Researcher: The target is thiamine biosynthesis protein ThiS from Chloroflexota: MQIQVVLHAVLREKLPPQARGRAVLTLPEGAALRDVLAQLNLDRHVTCAVNGRVQRDLSTPLRDGDEVHCFRAAGGGCLSL

The starting design is a 75-residue minibinder: NNPEEEEEEYIEELAQDARKILRILKNASLEEIERQYEYVESEIREYKNNPGRRRVLEYMKRHIKKLIEEKRRQQ

Where do they meet?

Modeller: Binder helix 1 lies against target His8, Ala9, Arg12 and a strand surface around Phe71. Helix 2 reaches target Val54, Arg56, Arg72 and Ala74. All structures and binding outcomes here are computed, not measured.

Researcher: Binder Glu13 and Glu43 form salt bridges with target Arg12 and Arg72, while binder Arg35 sits near target Arg56. Would dropping E13Q+R35W+E43Y mean missing a better binder?

Modeller: No, predicted binding declines. The variant finds no reliable placement, perhaps because both bridges go.

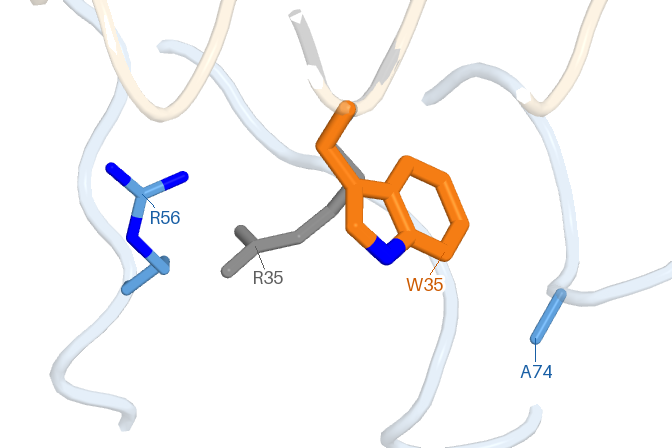
R35W is overlaid on the earlier pose near target Arg56 and Ala74, with the old side chain gray, the new orange and target residues blue. Here and below, any dashes link polar atoms that lie close in one sampled model; the description keeps to bonds found in a majority of the models.

Researcher: Binder Lys20 touches target His8, close to target Arg22. Is E13M+K20T+R35N worse than the baseline?

Modeller: No, it is predicted to bind far better and becomes the baseline. The pose shifts: binder Met13 rests on target Arg12, Thr20 keeps the histidine contact, and binder Gln36 hydrogen-bonds to the target Arg72 backbone. Removing positive charges near target arginines plausibly relieves repulsion, though no edit is isolated.

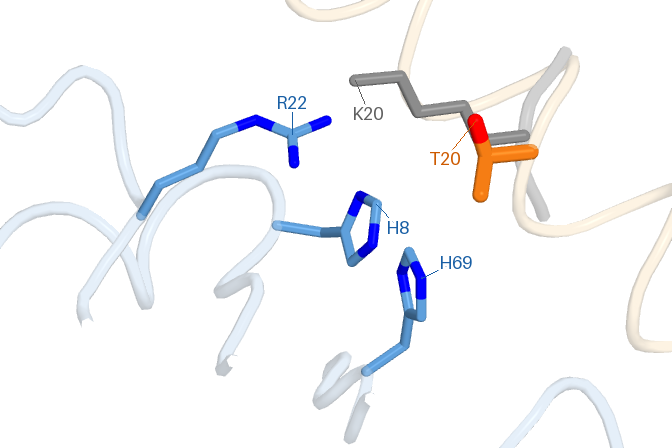
K20T is shown with target His8, Arg22 and His69.

Researcher: Binder Ile24 packs against target Ala49, His69 and Phe71, and binder Glu32 against target Val54 and Arg56. Would M13F+I24W+E32D mature affinity?

Modeller: No, predicted affinity erodes sharply, with no convincing complex. Tryptophan may be too large for the isoleucine's niche.

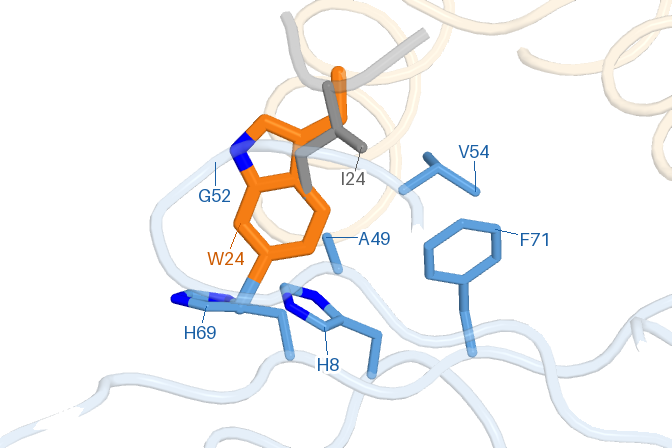
I24W is shown with target Ala49, His69 and Phe71.

Researcher: Binder Asp17 hydrogen-bonds to target His8 and the Ala9 backbone and pairs with target Arg12. Binder Leu67, in helix 3, has no lasting contact. Is D17A+L67Q favourable or unfavourable?

Modeller: Favourable in the prediction, so both edits carry forward. Binder Ala17 simply rests on target His8, and position 67 stays uninvolved. Alanine suits a helix and costs less to bury than aspartate, which may outweigh the lost bonds.

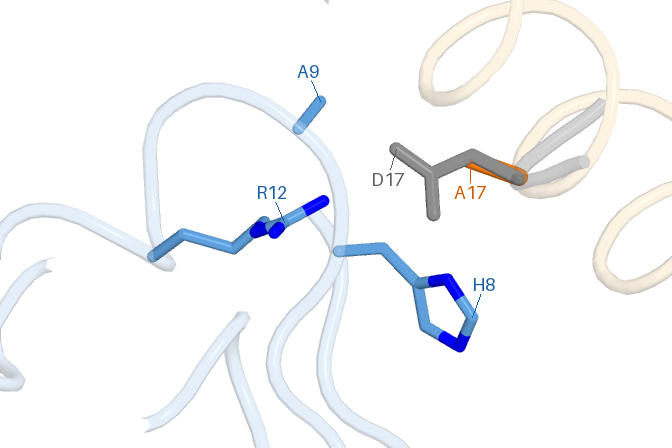
D17A is shown with target His8, Ala9 and Arg12.

Researcher: Binder Leu14 grazes target Ala9, and binder Tyr39 lies along target Arg72, Ala73 and Ala74. Could you say whether L14I+Y39D is favourable?

Modeller: It is predicted to be strongly unfavourable, with no dependable pose. A short, charged aspartate probably cannot replace the ring's broad packing.

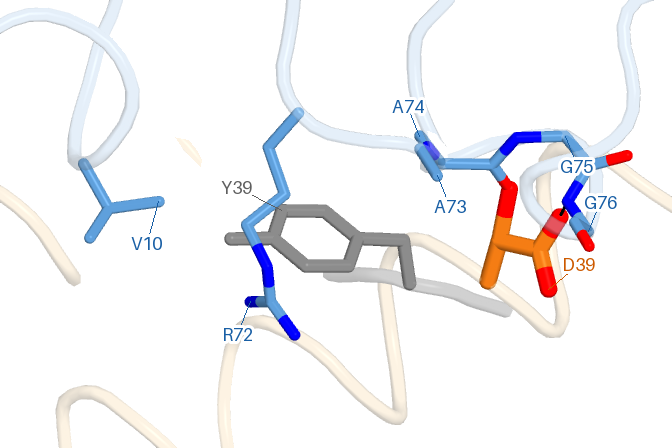
Y39D is shown with target Arg72, Ala73 and Ala74.

Researcher: Binder Glu32 has a salt bridge to target Arg56, and binder Glu38 touches target Ala74. E32S+E38L: keep or toss?

Modeller: Toss; modelled binding worsens greatly, and the placement is uncertain. Serine may be too small and polar to cover target Val54.

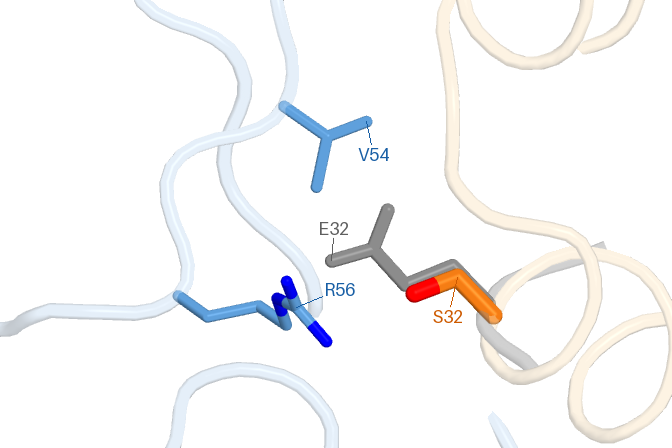
E32S is overlaid on the earlier pose beside target Val54 and Arg56.

Researcher: E32V+K48R+L57A replaces that same Glu32, plus binder Lys48 in a loop and Leu57 in helix 3, neither in steady target contact. Would dropping it forfeit a better binder?

Modeller: Yes, predicted binding is far better, making this the baseline. Binder Val32 packs against target Val54 and Arg56 without the bridge, and binder Leu14 regains packing with target Ala9. A compact nonpolar group probably suits this patch, although the other two edits, still outside the interface, may contribute.

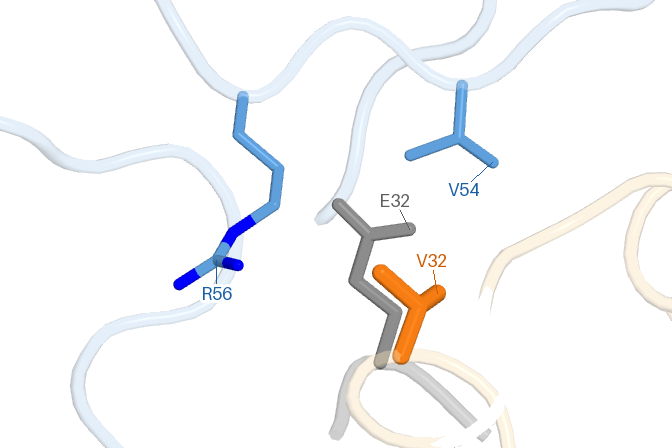
E32V is shown with target Val54 and Arg56.

Researcher: Binder Asn35 and Glu38 both touch target Ala74, further along helix 2 from Val32. Is V32W+N35Y+E38G worse than the baseline?

Modeller: Yes, far worse by prediction. The pose shifts, binder Trp32 reaches target Gly77 and Leu79, and both Ala74 contacts vanish. The bulky rings may push the binder out of register.

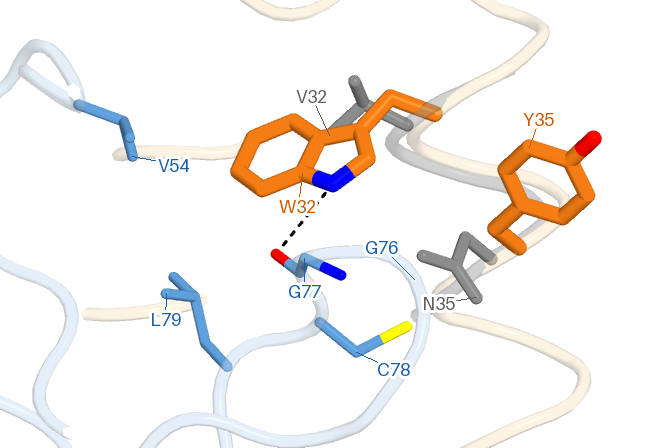
V32W+N35Y is shown near target Val54, Cys78 and Leu79, with the old binder overlaid on the new pose.

Researcher: Binder Glu8 has no steady partner, while Ala17 and Asn35 touch target His8 and Ala74. Would E8L+A17D+N35E count as affinity-maturing?

Modeller: No, computed affinity falls. Binder Asp17 recovers its polar bonds, and Glu35 pairs with target Arg56. This fits the idea that burying aspartate here costs more than its bonds repay.

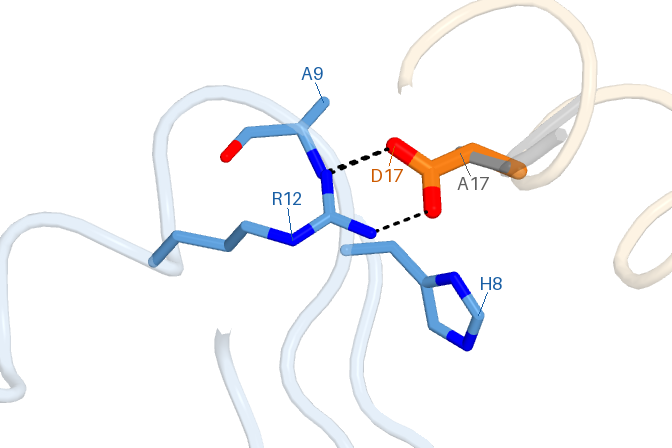
A17D is shown with target His8, Ala9 and Arg12.

Researcher: Binder Val32 covers target Val54 and Arg56, and binder Tyr39 covers target Arg72 through Ala74. State whether V32F+Y39E is favourable.

Modeller: Very unfavourable, as modelled. In a shifted pose, binder Phe32 adds target Thr47, binder Glu39 moves to target Gly77, and binder Gln36 loses target Phe71 and Arg72. The new contacts apparently cannot replace the old anchoring.

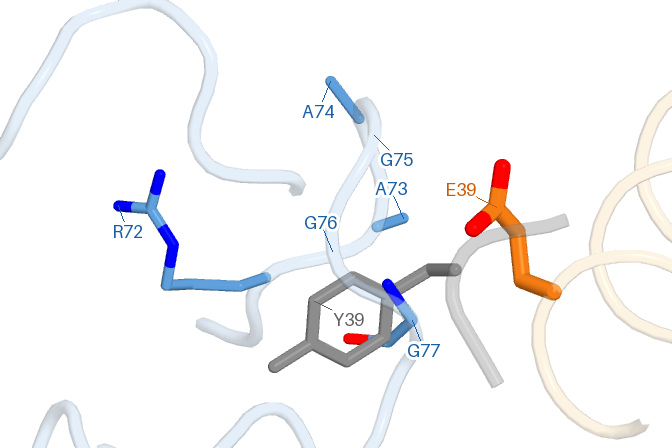
Y39E is shown with target Arg72 through Gly77.

Researcher: Binder Met13 lies against target Ala9 and Arg12. Is M13W+Y39W, which also replaces that tyrosine, a favourable change?

Modeller: No, expected binding is much weaker, and no trustworthy pose emerges. Either tryptophan could be too bulky.

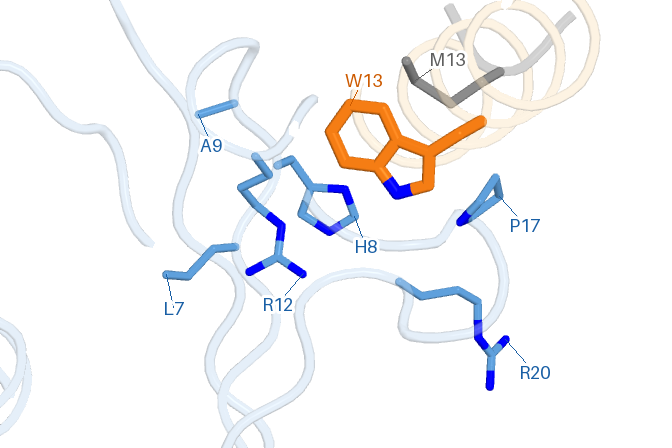
M13W is shown with target His8, Ala9 and Arg12.

Researcher: Binder loop residue Ala28 brushes target Val54, and binder Glu31 pairs with target Arg56. A28V+E31Q+Y39L changes these and the tyrosine: keep or toss?

Modeller: Toss; predicted binding drops steeply, without a settled complex. Losing the ring, the salt bridge or both could explain it.

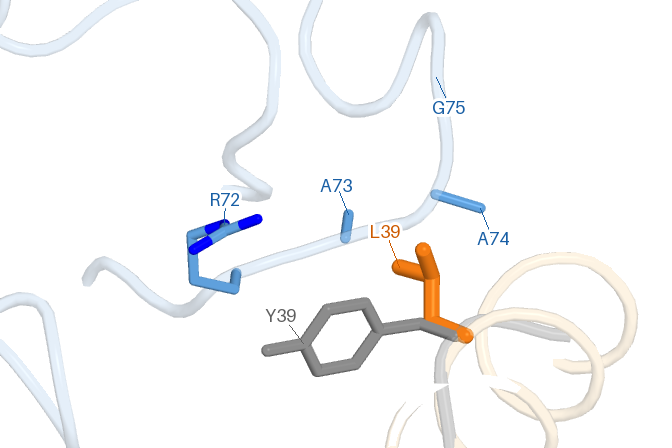
Y39L is overlaid on the earlier pose beside target Arg72 through Gly75.

Researcher: Binder Tyr10 skims target Ala9 and Val10, while binder Ala17 and Glu38 meet target His8 and Ala74. Would I miss a better binder by skipping Y10R+A17P+E38R?

Modeller: No, modelled binding declines greatly. All three positions loosen or lose contact, and binder Met13 and Leu14 lose their packing. Proline probably distorts helix 1.

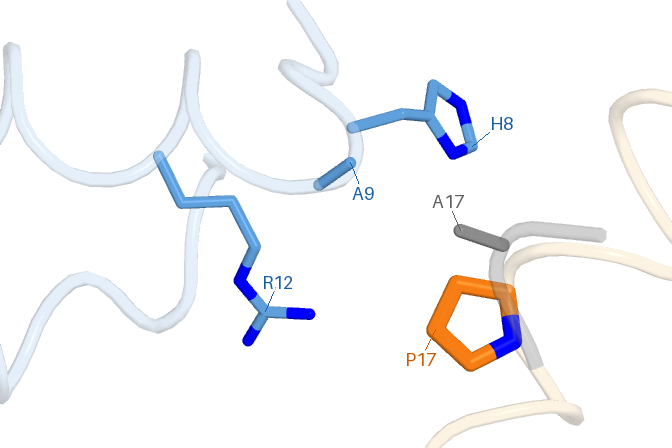
A17P is shown with target His8, Ala9 and Arg12.

Researcher: M13G+N35E+E38K changes the binder's methionine on target Ala9 and Arg12 and two residues on target Ala74. Does it bind worse than the baseline?

Modeller: Yes, far worse in the prediction. Binder Gly13 and Lys38 hardly reach the target, though Glu35 bridges to target Arg56. Glycine removes packing and may destabilize the helix.

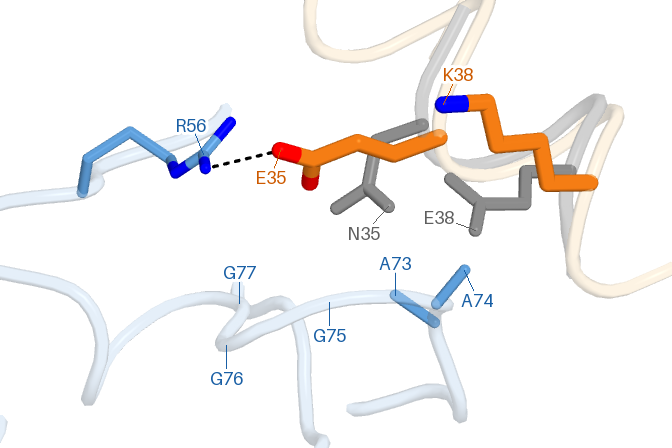
N35E+E38K is shown with target Arg56 and Ala73 through Gly77.

Researcher: Binder Glu38 touches target Ala74, whereas binder Ile44 and Lys65 lack steady contacts. Does E38R+I44V+K65L mature affinity?

Modeller: No, predicted affinity stays about flat, and the baseline stands. Binder Arg38 only grazes target Ala74, suggesting that this contact is dispensable and that E38R was not the main problem in its earlier variant.

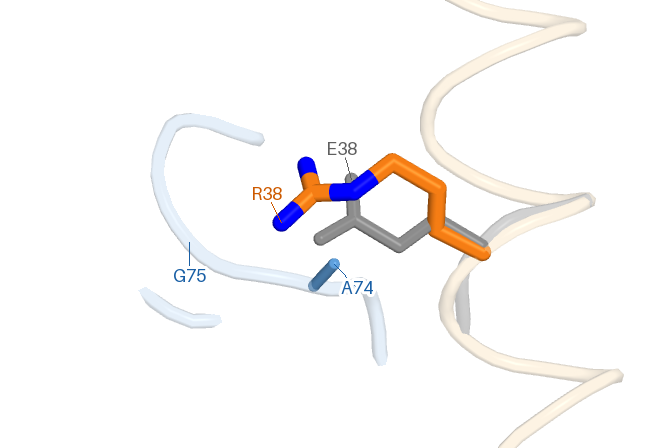
E38R is shown with target Ala74 and Gly75.

Researcher: Binder Ala17 rests on target His8, while binder Glu43 and Tyr47 have no stable partner in the baseline. Is A17P+E43L+Y47W favourable or unfavourable?

Modeller: Strongly unfavourable, as computed. Binder Pro17 still touches target His8, but binder Met13 loses target Ala9. Proline cannot donate a backbone hydrogen bond, so helix strain is again plausible.

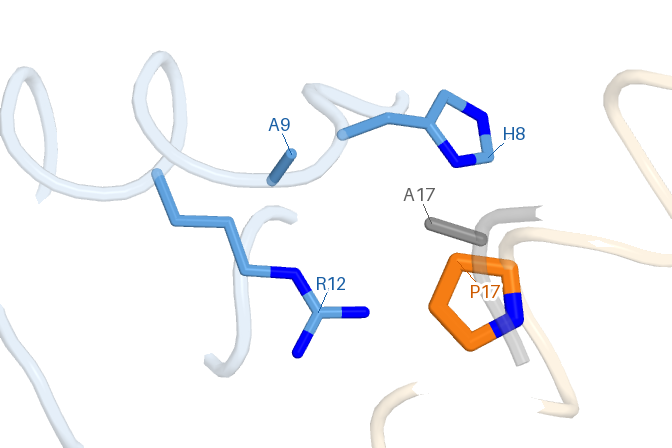
A17P is shown beside target His8, Ala9 and Arg12.

Researcher: Which design comes out best overall?

Modeller: The one carrying E13M+K20T+R35N, D17A+L67Q and E32V+K48R+L57A, predicted to bind far better than the start: NNPEEEEEEYIEMLAQAARTILRILKNASLEVIENQYEYVESEIREYRNNPGRRRVAEYMKRHIKKQIEEKRRQQ

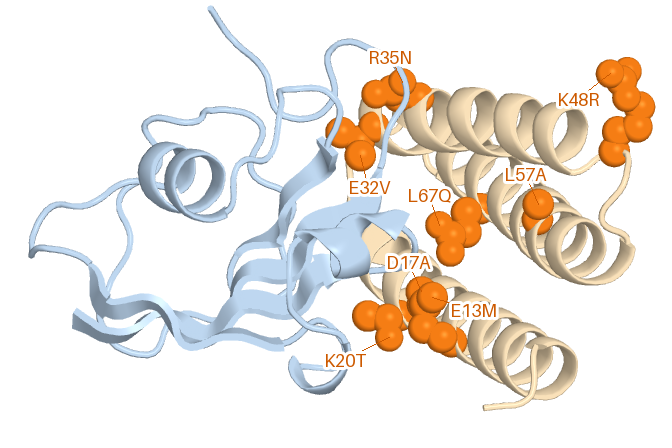
The final complex shows the target in pale blue and the binder in pale orange, with side chains that differ from the start as orange spheres.

Researcher: What does this target want from a binder?

Modeller: The predictions favor snug, largely uncharged packing, though grouped edits leave individual contributions uncertain. On binder helix 1, that means flexible Met13 against target Ala9 and Arg12, small residues at binder positions 17 and 20 against target His8, and binder Ile21 and Ile24 on target Phe71.

On helix 2, they favor compact binder Val32 on target Val54, binder Glu31 pairing with target Arg56, binder Gln36 bonding to the target Arg72 backbone, and binder Tyr39 along target Arg72 through Ala74. Every variant replacing that tyrosine is predicted to fare far worse.

They disfavor positive charges facing target Arg22 and Arg56, large aromatics at binder positions 13, 24 and 32, and proline or glycine on the contact face of helix 1. An extra salt bridge does not guarantee better predicted binding.